Student: Which surface of the gliding motility lipoprotein GldH, from Cytophagales, does this nanobody cover?

Target: MNKSFAKMTLAFLVLSFTLASCGGSFYEKHEKVINKDDLPIWHISDVKKFTVDVKDNQAKYKLNLALRYASGVQKTNVSAYTLKLTTTTPSGKKTVKDYVIKLKDENGEFLGDPLGQIIDLMTLVEENYAFAETGKYTFEVIHNMPPNTSITGIMEAGLRIDQVENK

Starting nanobody: QVQLVESGGGLVQAGGSLRLSCAASGFDEKYAIMHWYRQAPGKEREWVAAIEGVFGSTHYADSVKGRFTISRDNAKNTVYLQMNSLKPEDTAVYYCNVKYREFFSPKKDYWGQGTQVTVSS

This is the structural model for those sequences.
Amino acid sequence: MNKSFAKMTLAFLVLSFTLASCGGSFYEKHEKVINKDDLPIWHISDVKKFTVDVKDNQAKYKLNLALRYASGVQKTNVSAYTLKLTTTTPSGKKTVKDYVIKLKDENGEFLGDPLGQIIDLMTLVEENYAFAETGKYTFEVIHNMPPNTSITGIMEAGLRIDQVENK
Amino acid sequence: QVQLVESGGGLVQAGGSLRLSCAASGFDEKYAIMHWYRQAPGKEREWVAAIEGVFGSTHYADSVKGRFTISRDNAKNTVYLQMNSLKPEDTAVYYCNVKYREFFSPKKDYWGQGTQVTVSS
């Protein structure tokens, strides 16, 4: 005997569960270098700022610095750039650290993912980064290539932060 | 919205010249590579020429070097292919193509509808 199932349309709505997005970044943003005379010239006064809201300071994170660069510009013949990262905590504490970003491998071949002369390069700079506080952090990035106050060939700089799985 | 519209194809005698145009919009051309490809009947599509966005560097397939010139007019959002000394084997549908990506995004690859070039002997 079949009972009519009046549609239990209100039954349970059930949970529409959303699958937790696995493998997406916790934070990713990039900023274009200010061009002069249609050239990608990055002056140290052109500070790239990233604001990151950290809610879980028990987790560990990977920090990546990203560059978009033009492989055809070799005026300084550099194989790496040093970037200065200034981190300001929610309470105002500052730390400054330099990171060397290699552009070429041991064979002199350009690192990163090319599209023609433009290369996107992601460099892991911290594998198990801990945030001591929760709240809004400010990351500031400039190049540190003394004696140069400007460098050519960098078109964009970015920050990507991934949460480490299984904290 | 990326839009690529080719024009300027037609029938031409061997040894003649033709200029193709590709009206292109919907992307930042500084970060793109504009291409011409061609496809003859029964053949695979082949690359012909490219122009880089950042510095305007040009590249050519060996079969067209010295005869074809790719150029760009950013004020008109147009890429050109000047084809000189045309040969019957240049007969094909010519396609405009753009390859670009936003920083750390998947590469994007867009094609125009094509324009027919027919070179009679």

Tutor: It covers a face of beta strands and neighboring loops, where hydrophobic target residues such as Leu115, Ile118 and Met155 lie among the charged Arg68, Asp113 and Asp120. Numbering is sequential along each chain, with no antibody scheme. All structures and binding outcomes here are computed predictions, not measurements.

Student: What comes of changing the binder's aspartate 28 to asparagine, isoleucine 33 to tryptophan and lysine 99 to asparagine?

Tutor: Predicted affinity falls sharply, so the start remains the running best. In CDR1, Asp28 forms a salt bridge with target Lys32 and Ile33 rests on target Leu115, which Lys99 of CDR3 only grazes. The variant cannot be placed reliably, so lost charge pairing and crowding by tryptophan are only possibilities.

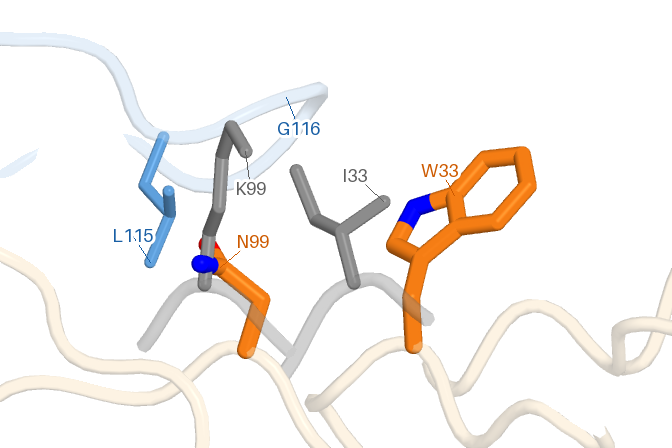
Isoleucine 33 to tryptophan and lysine 99 to asparagine near target Leu115 and Gly116, with old side chains gray, new ones orange and target residues blue. Each close-up shows one of several predicted models, with close polar atoms joined by dashes; the text counts only contacts that most of the models share.

Student: What about phenylalanine 55 to tyrosine with arginine 101 to glutamine?

Tutor: The predicted effect is neutral, and neither is kept. In CDR2, Tyr55 still meets target Ala70 but exchanges Leu39 and Val73 for Gly72. In CDR3, Gln101 retains a backbone hydrogen bond to target Arg68 while losing arginine's salt bridges to target Asp113 and Asp120, which therefore seem dispensable in this pairing.

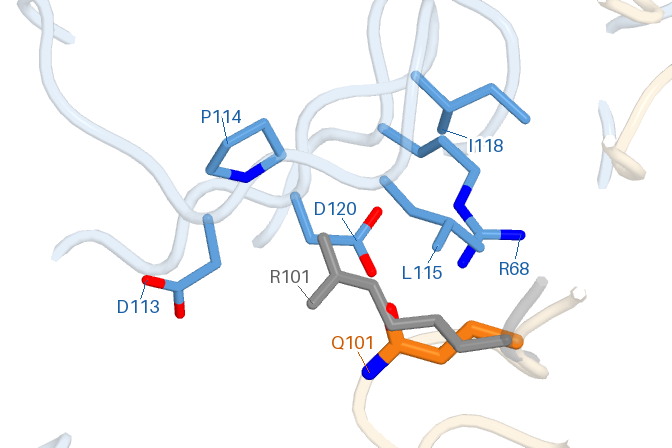
Arginine 101 to glutamine near target Arg68, Asp113 and Asp120.

Student: And valine 54 to tryptophan, serine 57 to isoleucine and phenylalanine 104 to isoleucine?

Tutor: This trial is predicted to improve binding and becomes the running best. In CDR2, Trp54 keeps valine's contacts with target Ile118 and Met155 and also reaches Pro40, while Ile57 lies against target Gln117 in place of serine's hydrogen bond. In CDR3, Ile104 preserves phenylalanine's contacts with target Ala66, Asp120, Leu121 and Met122. Broader hydrophobic coverage by CDR2 may help, though no replacement is tested alone.

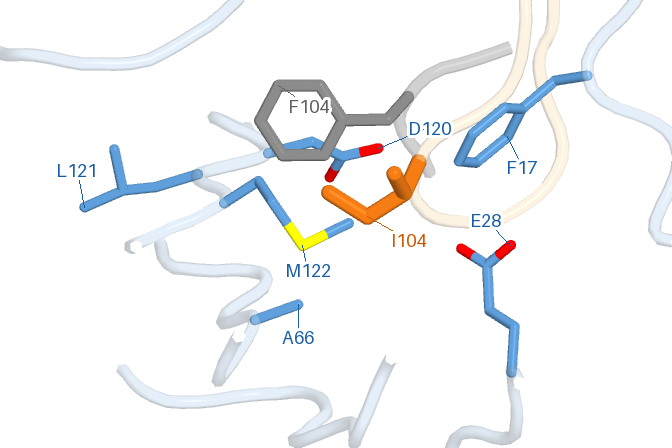
Phenylalanine 104 to isoleucine near target Ala66, Asp120, Leu121 and Met122, with the old binder overlaid on the new pose.

Student: How do lysine 30 to arginine and phenylalanine 55 to tyrosine fare?

Tutor: Predicted affinity is about level, so the running best stands. Lys30 in CDR1 has no stable partner, and arginine merely brushes target Lys32 and Ile34. Tyr55 holds on to target Ala70 and Gln117 but gives up Val73 and Met155, suggesting that either aromatic ring can serve.

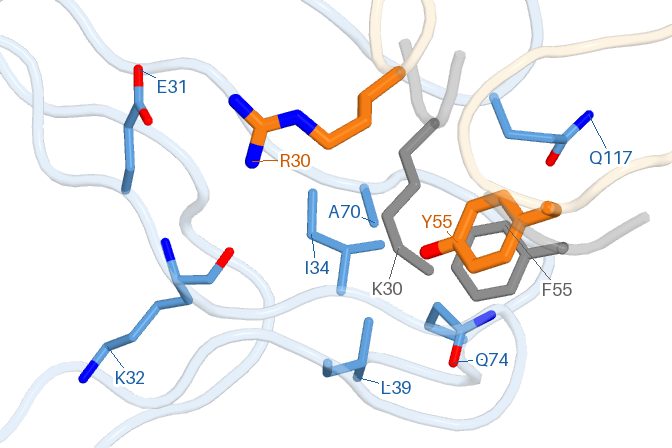
Phenylalanine 55 to tyrosine and lysine 30 to arginine near target Lys32, Ile34, Ala70 and Gln117.

Student: What of lysine 107 to arginine and aspartate 109 to asparagine, in CDR3?

Tutor: The calculation shows no real preference, and both are left behind. Arginine carries lysine's charge and keeps its salt bridge to target Asp113 and its hydrogen bond to the backbone of target Pro114, though not the packing against Leu115. Binder position 109 makes no lasting contact either way.

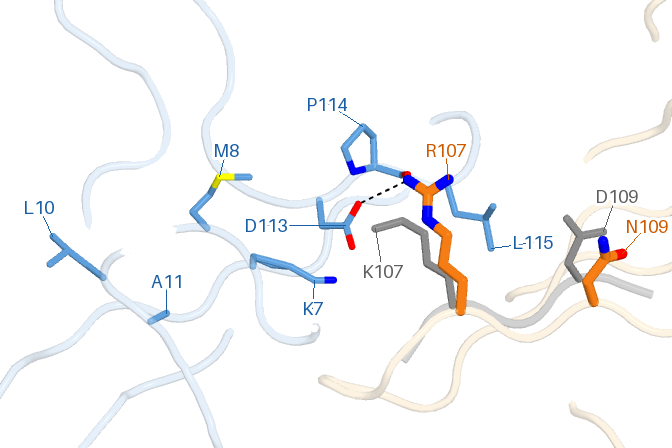
Lysine 107 to arginine and aspartate 109 to asparagine near target Asp113, Pro114 and Leu115.

Student: What happens with phenylalanine 103 to aspartate and isoleucine 104 to arginine?

Tutor: The pair is strongly disfavored by the calculation and is dropped. Phe103 of CDR3 nestles among target His30, Ala66, Leu67, Arg68, Asp120 and Glu156, a patch that aspartate hardly reaches. Arg104 gains salt bridges to target Asp120 and Glu156 but leaves Ala66, Leu121 and Met122, and the binder moves. The new charge pairs apparently cannot make up for the lost nonpolar packing.

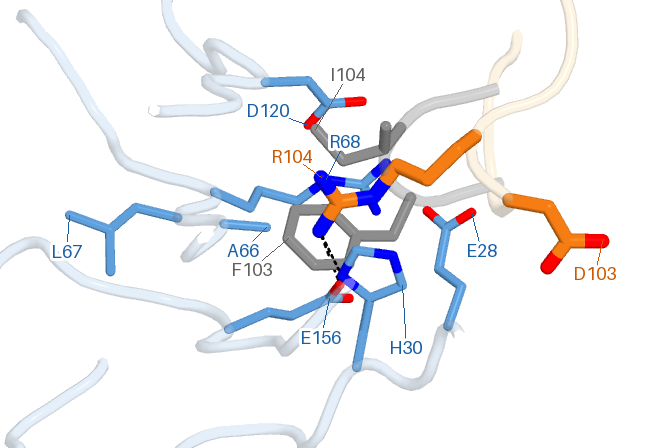
Isoleucine 104 to arginine and phenylalanine 103 to aspartate near target His30, Arg68, Asp120 and Glu156.

Student: And glutamate 52 to leucine with phenylalanine 55 to leucine, in CDR2?

Tutor: That variant underperforms in silico and is not kept. Glu52 hydrogen bonds to the backbone of target Gln117, which leucine's side chain cannot do. Leu55 retains target Gln117 but loses Ala70, Val73 and Met155 as the binder repositions. Either loss could be responsible.

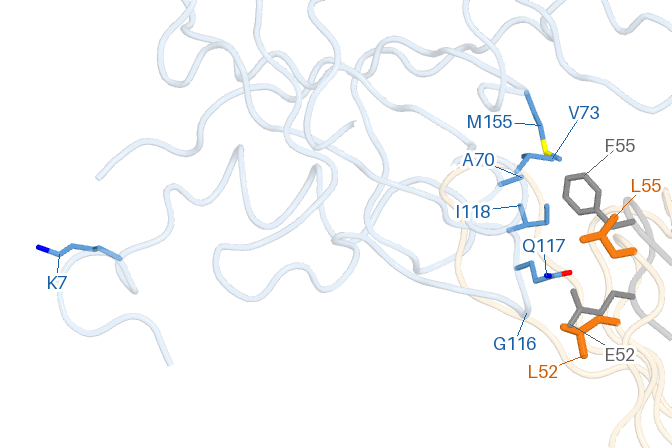
Phenylalanine 55 to leucine and glutamate 52 to leucine near target Ala70, Val73, Gln117 and Met155.

Student: How about arginine 101 to lysine and phenylalanine 103 to tyrosine?

Tutor: The predicted effect is strongly negative, leaving the running best in place. No trustworthy pose shows what becomes of Arg101's bridges to target Asp113 and Asp120, or of Phe103's packing. Since glutamine is tolerated at 101 in an earlier trial, I suspect the added hydroxyl fits poorly at 103, but lysine may also contribute.

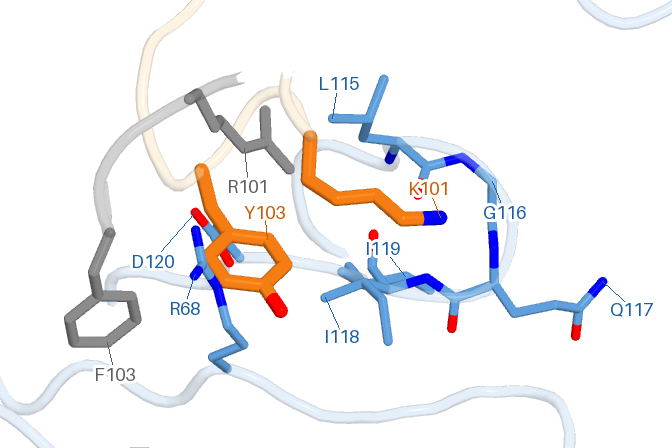
Phenylalanine 103 to tyrosine and arginine 101 to lysine, overlaid on the earlier pose near target Arg68, Leu115 and Asp120.

Student: What follows from lysine 99 to glutamine, glutamate 102 to glutamine and phenylalanine 103 to valine?

Tutor: Together they are predicted to impair binding, and none is retained. Gln99 settles closer against target Leu115, and binder position 102 still only skims target Arg68 and Asp120. In an altered pose, Val103 meets just target Tyr27 and Arg68, so it is plausibly too small to fill the ring's place.

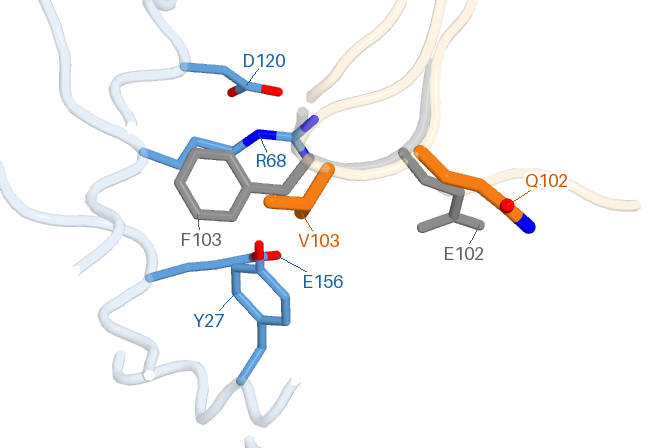
Phenylalanine 103 to valine and glutamate 102 to glutamine near target Tyr27, Arg68, Asp120 and Glu156, with the old binder overlaid on the new pose.

Student: And phenylalanine 55 to leucine, serine 105 to arginine and proline 106 to serine?

Tutor: Predicted affinity falls steeply, and the set is discarded. The binder shifts, and Leu55 trades the ring's packing for a faint touch on target Gln117. In CDR3, position 105 gains a salt bridge to target Glu28 but sits near the like-charged target Arg160. Position 106 stays without a steady contact, though removing proline may loosen the loop.

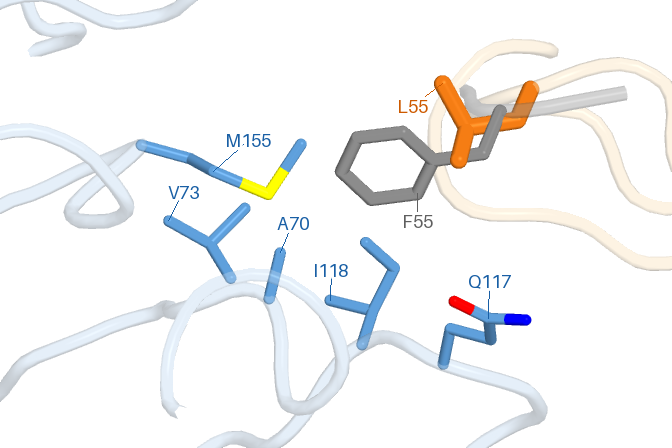
Phenylalanine 55 to leucine near target Ala70, Val73, Gln117 and Met155.

Student: What do glutamate 29 to phenylalanine and lysine 99 to aspartate do?

Tutor: They are favored by the calculation, and both enter the running best. The contacts do not explain why: position 29 in CDR1 has no stable partner before or after, and 99 still only grazes target Leu115. The binder resettles, with Phe55 leaving target Val73 and Arg101 losing its backbone hydrogen bond to target Arg68.

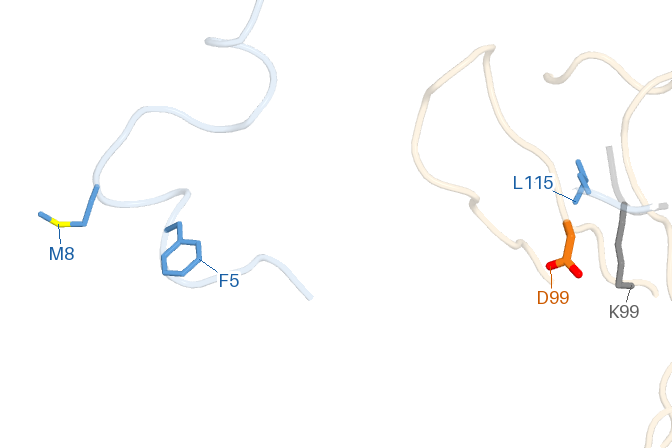
Lysine 99 to aspartate near target Phe5, Met8 and Leu115.

Student: What about phenylalanine 55 to tyrosine, aspartate 99 to glutamate and arginine 101 to glutamate?

Tutor: This trial underperforms badly in silico and is set aside. It yields no dependable pose. Tyrosine at 55 is tolerated in earlier trials and Asp99 is peripheral, so suspicion falls on Glu101, which would put a negative charge where arginine pairs with target Asp113 and Asp120.

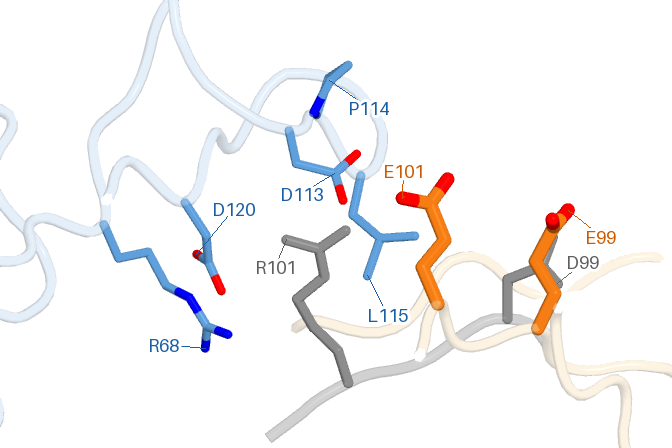
Arginine 101 to glutamate and aspartate 99 to glutamate, overlaid on the earlier pose near target Asp113, Leu115 and Asp120.

Student: How do tryptophan 54 to isoleucine, isoleucine 57 to serine and aspartate 99 to lysine fare?

Tutor: They are predicted to impair binding greatly, so the running best holds. Ile54 keeps target Ile118 and Met155 but misses Pro40, Ser57 scarcely reaches target Gln117, and Lys99 remains marginal. The binder also moves, taking its Tyr31 off target Arg68. Reduced bulk in CDR2 may matter, but its effect cannot be separated from lysine's return.

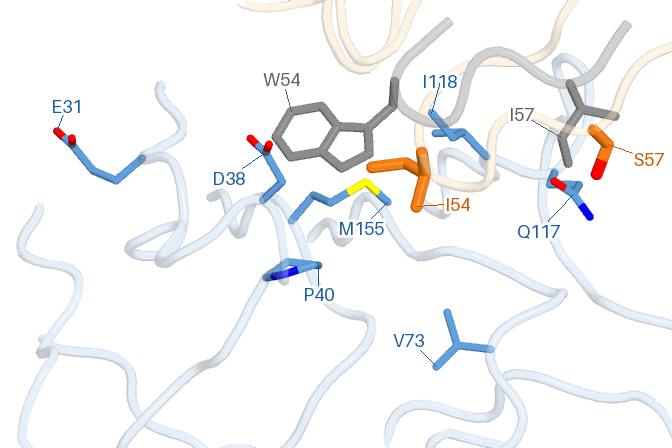
Tryptophan 54 to isoleucine and isoleucine 57 to serine near target Pro40, Gln117, Ile118 and Met155.

Student: And phenylalanine 55 to proline, aspartate 99 to serine and tyrosine 100 to phenylalanine?

Tutor: The calculation heavily disfavors them, and none carries forward. Beforehand, Phe55 lies against target Ala70, Gln117 and Ile118, while Asp99 and Tyr100 of CDR3 only brush target Leu115. The variant's placement is uncertain, but proline removes the aromatic surface and could distort CDR2.

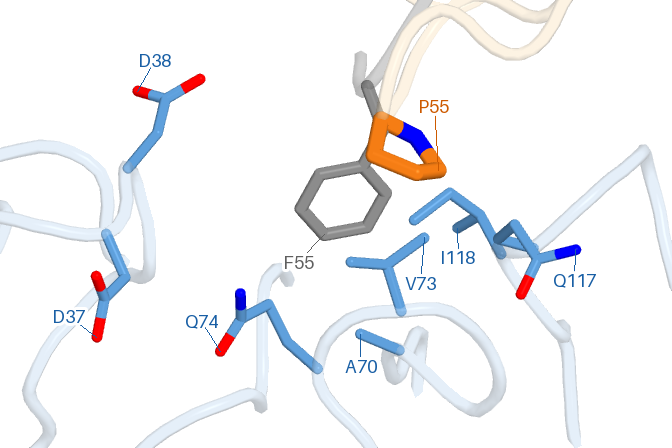
Phenylalanine 55 to proline, overlaid on the earlier pose near target Ala70, Val73, Gln117 and Ile118.

Student: What comes of glycine 53 to valine and aspartate 109 to serine?

Tutor: Predicted affinity rises, making this the running best. Neither position contacts the target steadily, before or after, so the effect seems indirect, perhaps through a stiffer CDR2 or the removal of a CDR3 charge. In the adjusted pose, binder Asp28 bridges to target Lys32, Tyr31 meets target Glu156, and Phe55 exchanges target Ile118 for Val73. Binder Lys107 loses its polar links to target Asp113 and Pro114.

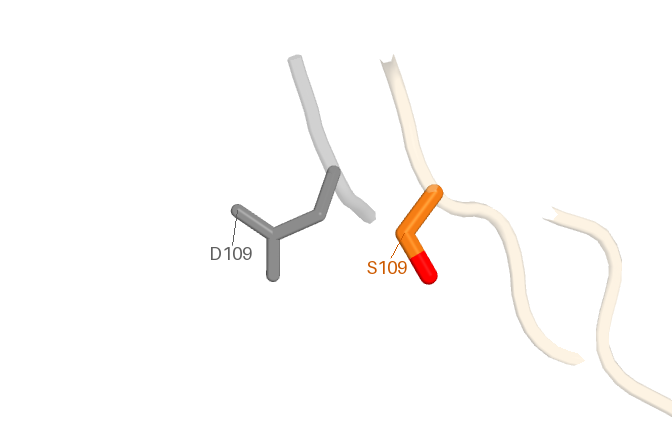
Aspartate 109 to serine, with no target residue close enough to be drawn.

Student: What of lysine 30 to arginine with aspartate 99 to isoleucine?

Tutor: Predicted binding is essentially unchanged, and neither is adopted. Arg30 loses lysine's salt bridge to target Asp38 but escapes the like charge of target Lys32, while Ile99 rests against target Leu115. Elsewhere, binder Lys107 regains its bridge to target Asp113 and Asp28 loses its own to target Lys32. Gains and losses may cancel.

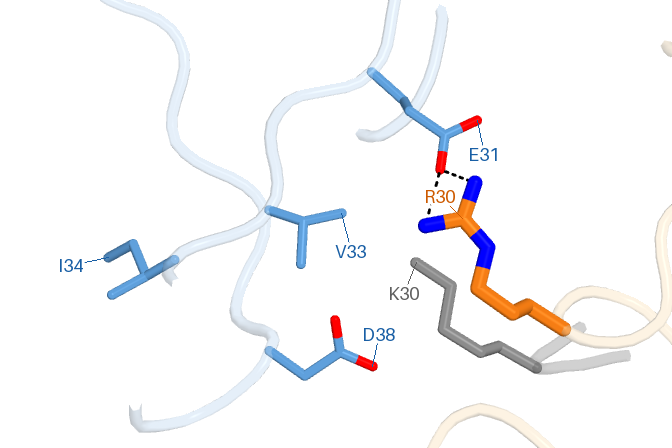
Lysine 30 to arginine near target Glu31, Val33, Ile34 and Asp38.

Student: And phenylalanine 29 to aspartate, glutamate 52 to aspartate and tyrosine 100 to glutamate?

Tutor: The predicted effect is large and negative, so the running best stays. No credible pose emerges to explain it. The shorter Asp52 might miss the backbone of target Gln117, and Glu100 adds an acid where tyrosine skims the nonpolar target Leu115. Binder Phe29 has no steady contact to lose.

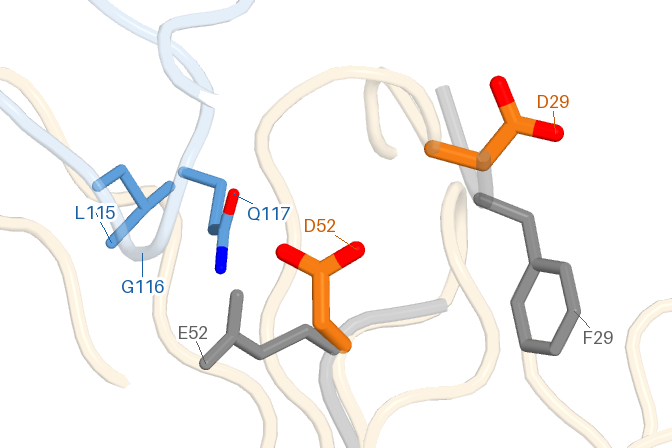
Glutamate 52 to aspartate and phenylalanine 29 to aspartate, overlaid on the earlier pose near target Leu115, Gly116 and Gln117.

Student: Which design is best overall?

Tutor: The one carrying Phe29, Val53, Trp54, Ile57, Asp99, Ile104 and Ser109. It far outperforms the start in silico, and its interface is predicted with confidence.

Its sequence: QVQLVESGGGLVQAGGSLRLSCAASGFDFKYAIMHWYRQAPGKEREWVAAIEVWFGITHYADSVKGRFTISRDNAKNTVYLQMNSLKPEDTAVYYCNVDYREFISPKKSYWGQGTQVTVSS

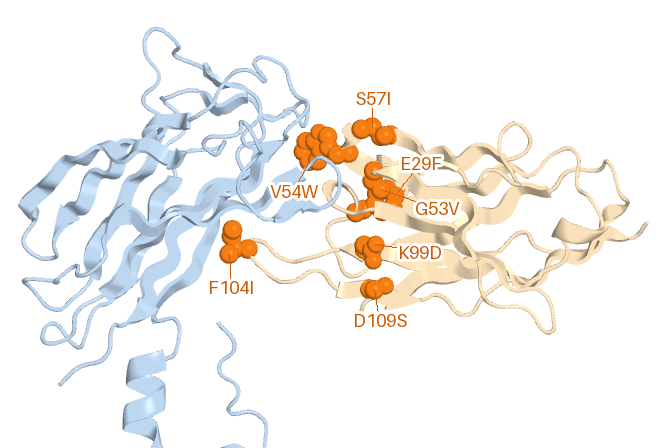
The whole final complex, with the target pale blue, the binder pale orange and side chains that differ from the start as orange spheres.

Student: So what does this target want from a binder?

Tutor: The predictions favor hydrophobic packing from CDR3 and CDR2, supported by polar contacts. In CDR3, that means phenylalanine at 103 against target Ala66, Leu67 and Arg68, and isoleucine or phenylalanine at 104 beside target Leu121 and Met122. Arginine at 101 suits target Asp113 and Asp120, although glutamine appears tolerable.

In CDR2, they favor tryptophan at 54 over target Ile118 and Met155, an aromatic ring at 55 by target Ala70, and isoleucine at 57 against target Gln117, whose backbone hydrogen bonds with binder Glu52. In CDR1, the best design keeps Asp28 paired with target Lys32, Tyr31 on target Met155 and Ile33 on target Leu115. Positions with little or no contact also seem to matter, as the pairs Phe29 with Asp99 and Val53 with Ser109 suggest.

The predictions disfavor variants with charges at 103 and 104, valine or tyrosine at 103, glutamate or lysine at 101, leucine or proline at 55, or leucine or aspartate at 52. Because every trial combines replacements, each preference at a single position remains an inference.